Student: The target is a BON domain-containing protein from Micrococcales.

Target sequence: MIDNHISLSDRSSKDDTENRIRDALVRNTQVDADNVKVRVIGTRVTLSGEVHSWSEKQQAGRAAWSSPNVTDVENRLYVESY

Starting minibinder: SEKALAAFILSNIRILAEKGDKKLVRKNLKDYLKNGGSKEAAFESIDKFLSEFKKDGSEESMALVEPALTLMAILEDVANQ

Backbone model:
Amino acid sequence: MIDNHISLSDRSSKDDTENRIRDALVRNTQVDADNVKVRVIGTRVTLSGEVHSWSEKQQAGRAAWSSPNVTDVENRLYVESY
Amino acid sequence: SEKALAAFILSNIRILAEKGDKKLVRKNLKDYLKNGGSKEAAFESIDKFLSEFKKDGSEESMALVEPALTLMAILEDVANQ
Repeated sequence: MIDNHISLSDRSSKDDTENRIRDALVRNTQVDADNVKVRVIGTRVTLSGEVHSWSEKQQAGRAAWSSPNVTDVENRLYVESY
Repeated sequence: SEKALAAFILSNIRILAEKGDKKLVRKNLKDYLKNGGSKEAAFESIDKFLSEFKKDGSEESMALVEPALTLMAILEDVANQ
């Protein structure tokens, strides 16, 4: 059946943005993506969870900012050192 | 001050956009941190500029997005040393 649900493109676009950021975390950072929750609401991304260093926290933030559909990043990652 | 930090951050974004002089920008960031500048405040300022550029969406603003991301990467590296 041909699906004419153009409204689903908004949800699909949001899921695509989340997946792109998660992929960037895996490929371009030292972050364990399983410990990071990526939440996308509109063009705003919230990162939460734990990382092992301040450098990893910033790398994750930059990965989110690199997405073309992102206009705001809230980096709530907690650095668990020692 | 917050205004002084914003001017400093923007000037370094423009150095990257106009000249690509990563060596100068790295030096400026090292000096900022050496003089007691807050890395957290600097990242927050870059975040605010990124948000402003992307929300504005003009050709001029969007041209500053990649330089701002480059500045963020240089600061990540410098602050980790």

Tutor: All structures and effects on binding here are computed predictions, not measurements.

Student: Rate M72W: helps, hurts or neutral? Binder Met72, on helix 4, rests against target Arg62 and Trp65.

Tutor: It is predicted to help, and becomes the baseline. Tryptophan keeps both contacts, reaches target Gly61 and hydrogen-bonds to the Gln58 backbone. Its broad ring probably fills the space that glycine leaves on the target helix.

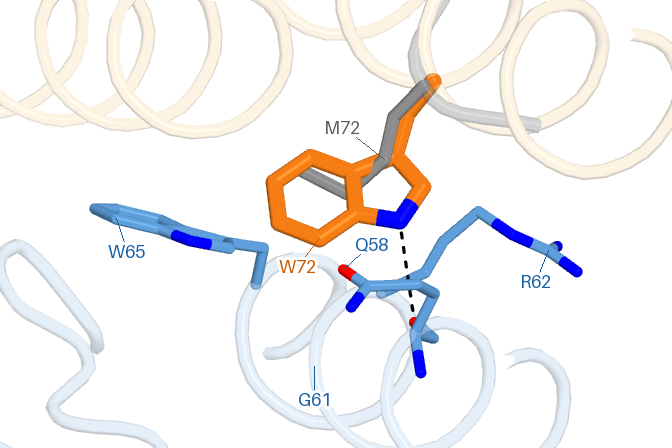
M72W beside target Gln58, Gly61, Arg62 and Trp65, with the old side chain gray, the new orange and target residues blue. The close-ups each come from a single predicted structure, whose polar contacts are dashed; a bond that most other predictions lack is treated as absent in the text.

Student: On helix 3, binder Glu40 grazes target Trp54, Lys54 hydrogen-bonds to the backbone of target Trp65, Ser67 and Val70, and Lys55 touches target Thr71. Is the effect of E40Y/K54L/K55N positive, negative or null?

Tutor: Strongly negative in the prediction, with no reliable pose. Leucine cannot make lysine's hydrogen bonds, a plausible cause, though three substitutions come together.

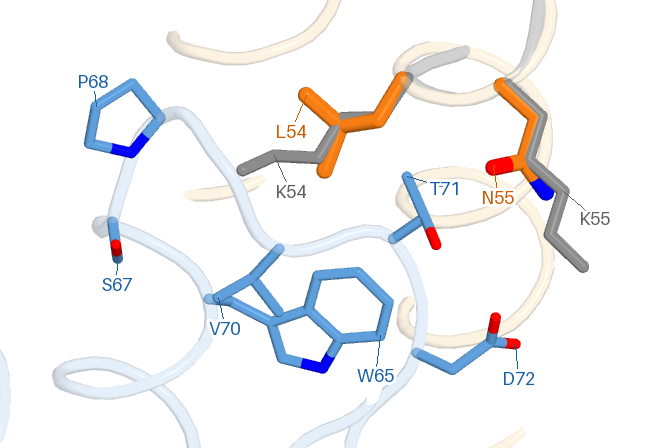
K54L/K55N overlaid on the baseline pose, near target Trp65, Ser67, Val70, Thr71 and Asp72.

Student: Characterise K39R/D47L. On helix 3, binder Lys39 lies against target Trp54, and Asp47 hydrogen-bonds to target Trp65.

Tutor: Very unfavourable for predicted binding. Arginine only brushes Trp54, and leucine touches Trp65 but cannot accept a hydrogen bond. Either loss could matter.

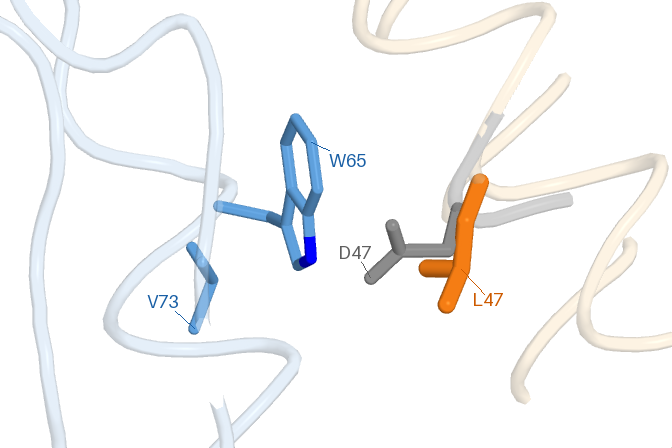
D47L beside target Trp65 and Val73.

Student: Does L50I/L69Q/W72F weaken the hold? All three binder residues touch target Trp65, and Leu69 also meets target Ser66.

Tutor: Yes, the predicted hold is far weaker, and the pose uncertain. Changing the shape, polarity and size of this hydrophobic cluster probably spoils its fit around Trp65.

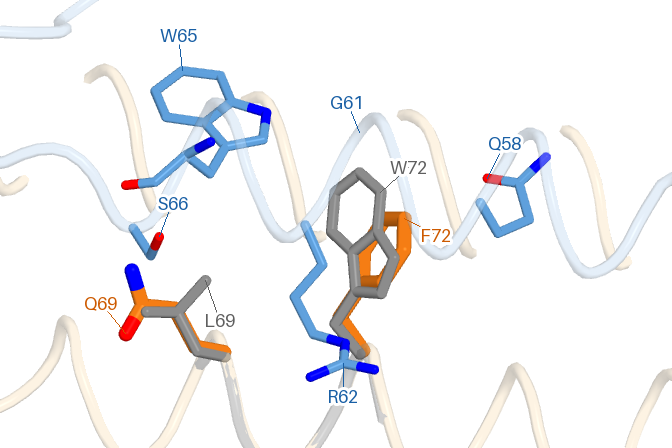
L69Q/W72F overlaid on the baseline pose, near target Gln58, Gly61, Arg62, Trp65 and Ser66.

Student: Should I expect R14K/D47E to change binding? Binder Arg14, on helix 1, has no stable target contact, while Asp47 bonds to target Trp65.

Tutor: Expect a change for the better, and this mutant becomes the baseline. Glu47 keeps the hydrogen bond and packing, and Lys14 makes no lasting contact. Glutamate's extra reach might suit the indole NH, but the contacts don't explain the gain.

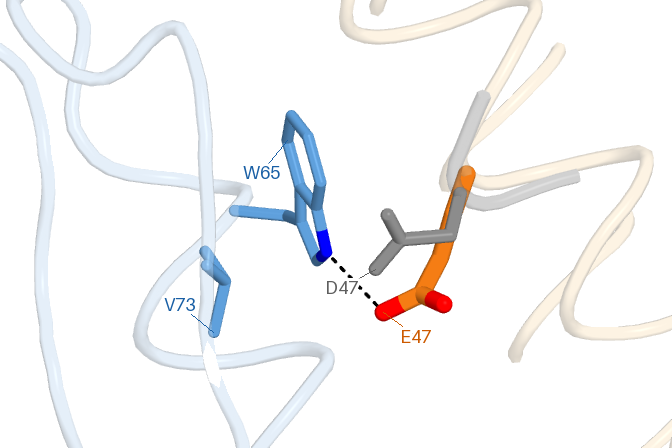
D47E beside target Trp65 and Val73.

Student: Rate E76K. Binder Glu76, on helix 4, touches target Gln58 and Gln59 and forms a salt bridge with Arg62.

Tutor: It is predicted to hurt. Lysine keeps the glutamine contacts but loses the bridge, although binder Leu69 gains contact with Arg62. A positive charge near that arginine is probably unwelcome.

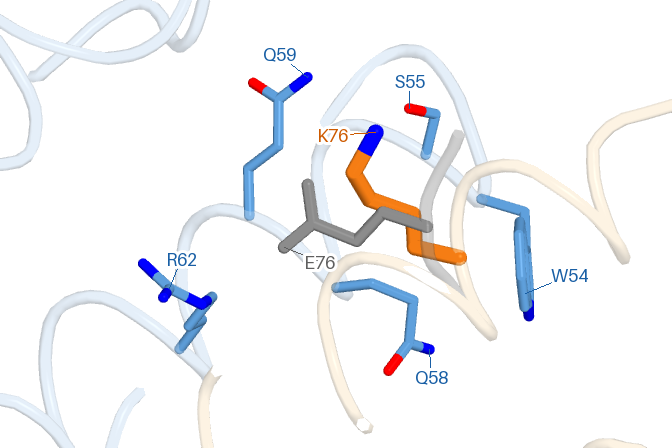
E76K near target Ser55, Gln58, Gln59 and Arg62.

Student: Is A7K/F43I/E76N positive, negative or null? Binder Ala7 has no stable target contact, Phe43 lies against target Trp54 and Gln58, and Glu76 pairs with target Arg62.

Tutor: Positive in the prediction, giving a new baseline. Lys7 makes no steady contact, and Ile43 keeps phenylalanine's partners. Asn76 hydrogen-bonds to the side chain and backbone of target Ser55. Binder Leu69 gains a backbone bond to Arg62, while Trp72 loses its bond to Gln58. The salt bridge appears dispensable, but no single substitution can take the credit.

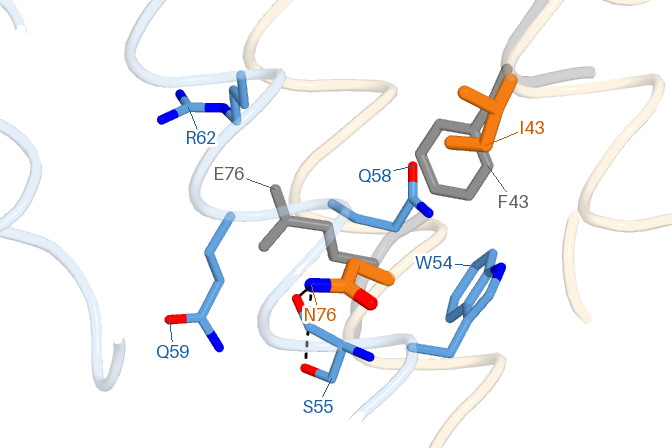
F43I/E76N near target Trp54, Ser55, Gln58 and Arg62.

Student: Characterise K54I/W72F. Binder Lys54 bonds to the target backbone around Ser67, and binder Trp72 spans target Gln58, Gly61, Arg62 and Trp65.

Tutor: Very unfavourable: no dependable complex is predicted. Isoleucine has no amine to offer backbone carbonyls, and phenylalanine covers less surface, so both may contribute.

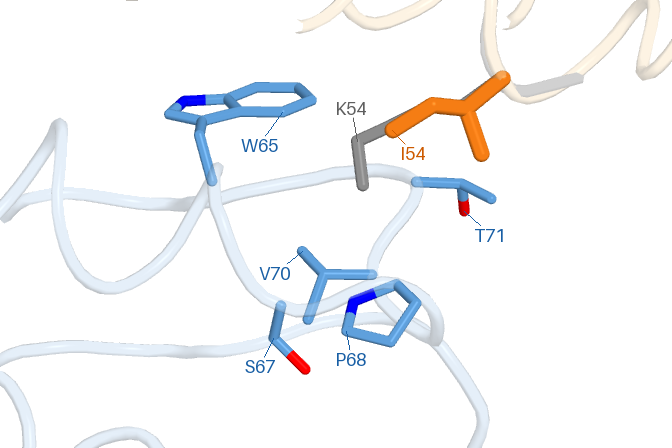
K54I overlaid on the baseline pose, near target Trp65, Ser67, Pro68, Val70 and Thr71.

Student: Does T70D loosen the hold? Binder Thr70, on helix 4, only skims target Arg62.

Tutor: No, the predicted hold is about the same, so the baseline stays. Aspartate forms a salt bridge with Arg62, but the cost of shedding water may cancel its benefit.

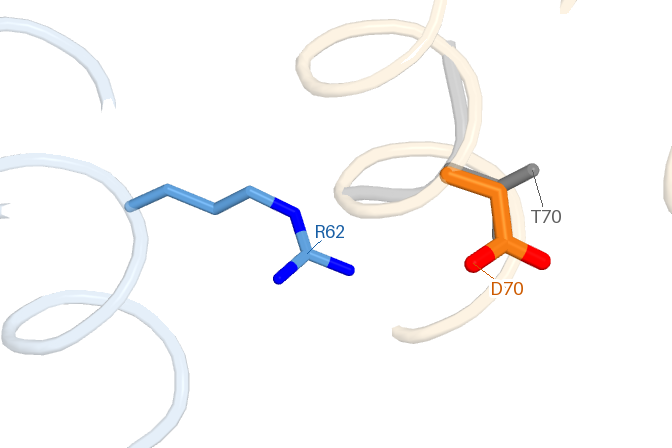
T70D beside target Arg62.

Student: Should I expect I43F/N76D to leave binding intact? Binder Ile43 touches target Trp54 and Gln58, and Asn76 bonds twice to target Ser55.

Tutor: Expect a change for the worse. Phe43 keeps the same partners, and binder Trp72 regains its Gln58 bond. Asp76 keeps only the side-chain bond to Ser55, perhaps because it lacks asparagine's donor group. Neither substitution is isolated.

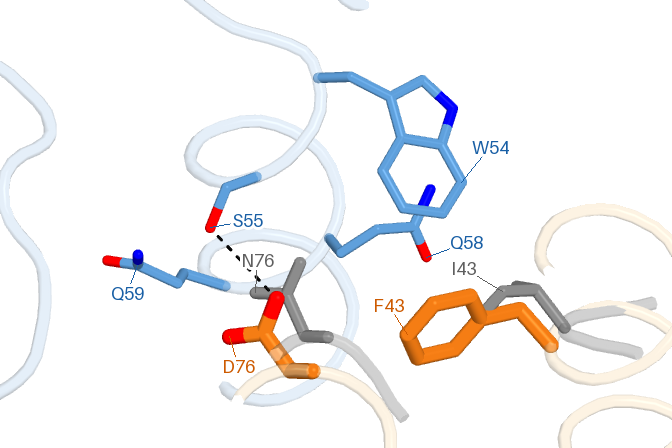
I43F/N76D near target Trp54, Ser55, Gln58 and Gln59.

Student: Rate K39I, where the binder's lysine rests on target Trp54.

Tutor: It is predicted to hurt badly. Isoleucine still touches Trp54, but binder Glu47 loses its bond to Trp65, and Leu69 its contacts with Arg62. Lysine's slender, flexible chain may seat the binder in a way that neither isoleucine nor the earlier arginine matches.

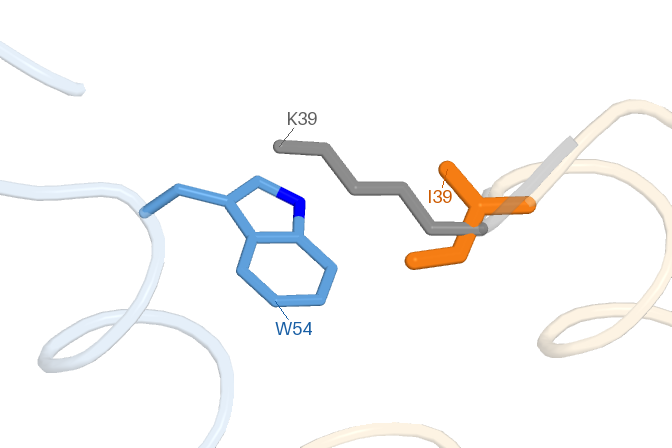
K39I beside target Trp54.

Student: Is L50A/S51N positive, negative or null? Both binder residues touch target Trp65, and Ser51 hydrogen-bonds to target Asp72 and the Thr71 backbone.

Tutor: Strongly negative, with no trustworthy pose predicted. Alanine may leave a gap beside Trp65, and asparagine may be too large for serine's place.

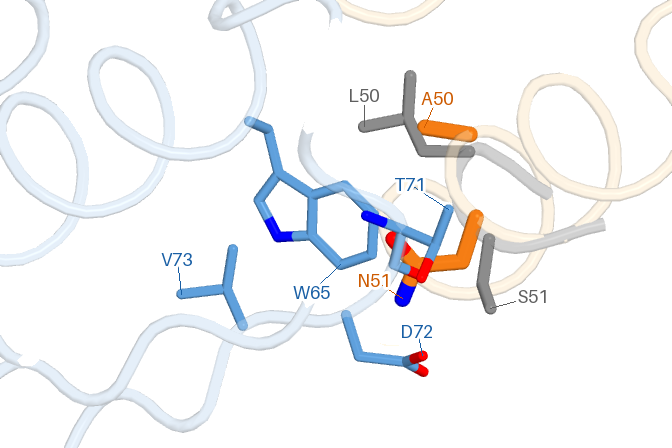
L50A/S51N overlaid on the baseline pose, near target Trp65, Thr71, Asp72 and Val73.

Student: Characterise S51I alone, at that same serine bonded to target Thr71 and Asp72.

Tutor: Unfavourable: predicted binding suffers. Isoleucine still touches Trp65 but loses both hydrogen bonds, and binder Lys55 loses its Thr71 contact and Asp72 salt bridge. A small hydroxyl seems to suit this polar edge.

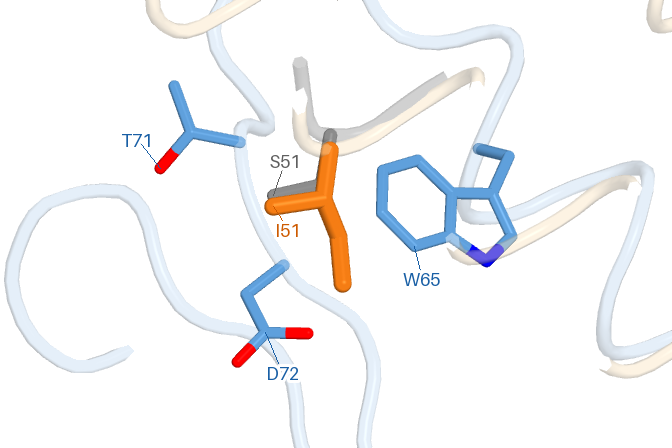
S51I beside target Trp65, Thr71 and Asp72.

Student: Does E47D/S51N/A73K reduce the hold? Binder Glu47 bonds to target Trp65, Ser51 to target Thr71 and Asp72, and Ala73 touches target Arg62.

Tutor: Yes, the predicted hold falls sharply, with no settled pose. Earlier baselines accommodate Asp47, so suspicion falls more on disturbing Ser51 or putting lysine beside Arg62.

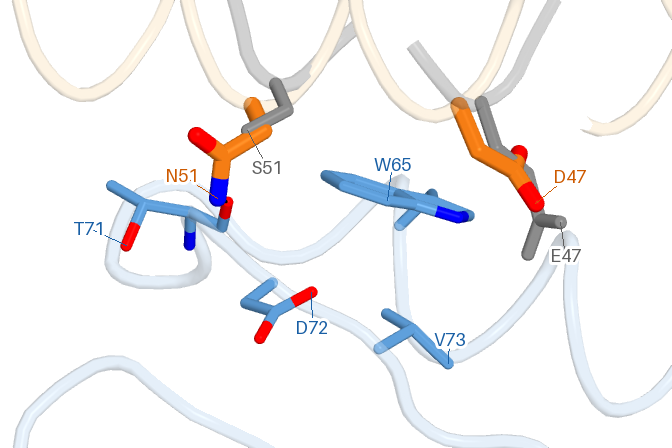
E47D/S51N near target Trp65, Thr71, Asp72 and Val73.

Student: Should I expect E40D/L50V/K54Y to change binding? Binder Glu40 grazes target Trp54, Leu50 meets target Trp65, and Lys54 makes three bonds to the target backbone.

Tutor: Expect it to be much worse, with no convincing pose. Valine shortens the reach toward Trp65, and tyrosine cannot reproduce lysine's three bonds, though their shares cannot be separated.

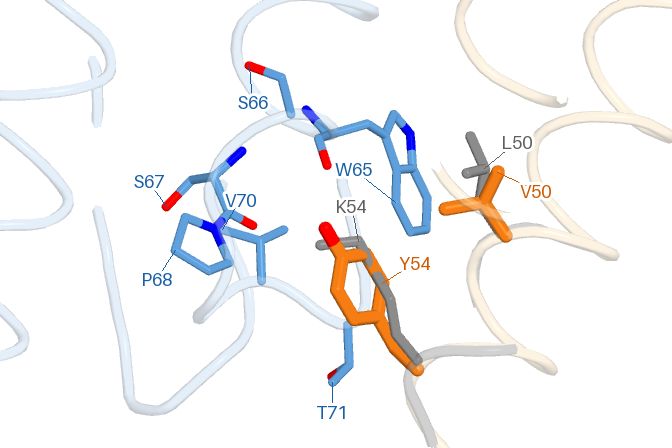
L50V/K54Y overlaid on the baseline pose, near target Trp65, Ser67, Val70 and Thr71.

Student: Rate E47K, where the binder's glutamate packs against and bonds to target Trp65.

Tutor: It is predicted to hurt greatly. Lysine hardly reaches Trp65, and binder Ser51 loses its bond to target Asp72. Like leucine earlier, lysine cannot accept the indole's hydrogen bond, which suggests this position needs an acceptor.

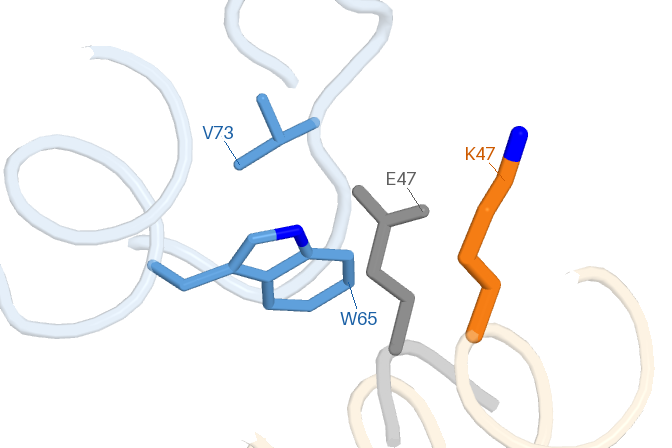
E47K beside target Trp65 and Val73.

Student: Is K55N/W72Q positive, negative or null? Binder Lys55 pairs with target Asp72, and binder Trp72 covers the target helix around Gly61.

Tutor: Strongly negative in the prediction, leaving the pose unresolved. Removing both a charge pair and a large aromatic surface probably costs too much.

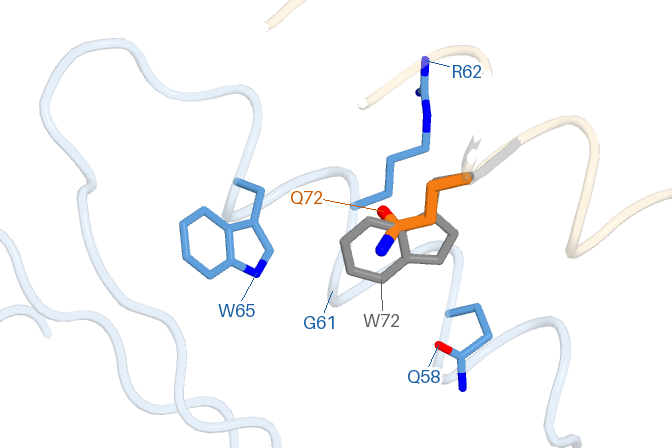
W72Q overlaid on the baseline pose, near target Gln58, Gly61, Arg62 and Trp65.

Student: Which design is best overall?

Tutor: The one carrying A7K/R14K/F43I/D47E/M72W/E76N, predicted to be far better than the start and to form a confident interface.

Its sequence: SEKALAKFILSNIKILAEKGDKKLVRKNLKDYLKNGGSKEAAIESIEKFLSEFKKDGSEESMALVEPALTLWAILNDVANQ

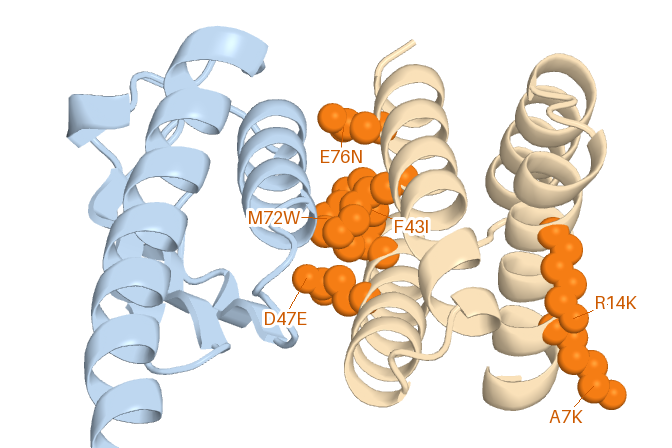
The final complex, with the target pale blue, the binder pale orange and changed side chains as orange spheres.

Student: What does this target want from a binder?

Tutor: The predictions favour surrounding target Trp65 with binder Leu50, Leu69 and a large aromatic, Trp72, plus an acidic hydrogen-bond acceptor at 47. Along the neighbouring target loop and strand, they favour Lys54 for backbone bonds, a small hydroxyl at 51 and Lys55 facing target Asp72. At the other end, they favour Lys39 and a hydrophobic residue at 43 against target Trp54, with a neutral amide at 76 for target Ser55.

They disfavour lysine at binder positions 47 and 76, and isoleucine at 39 and 51. Replacing Leu50 or Lys54, or shrinking Trp72, also fares poorly, though only in combined mutants. An added salt bridge to target Arg62 brings no clear predicted gain.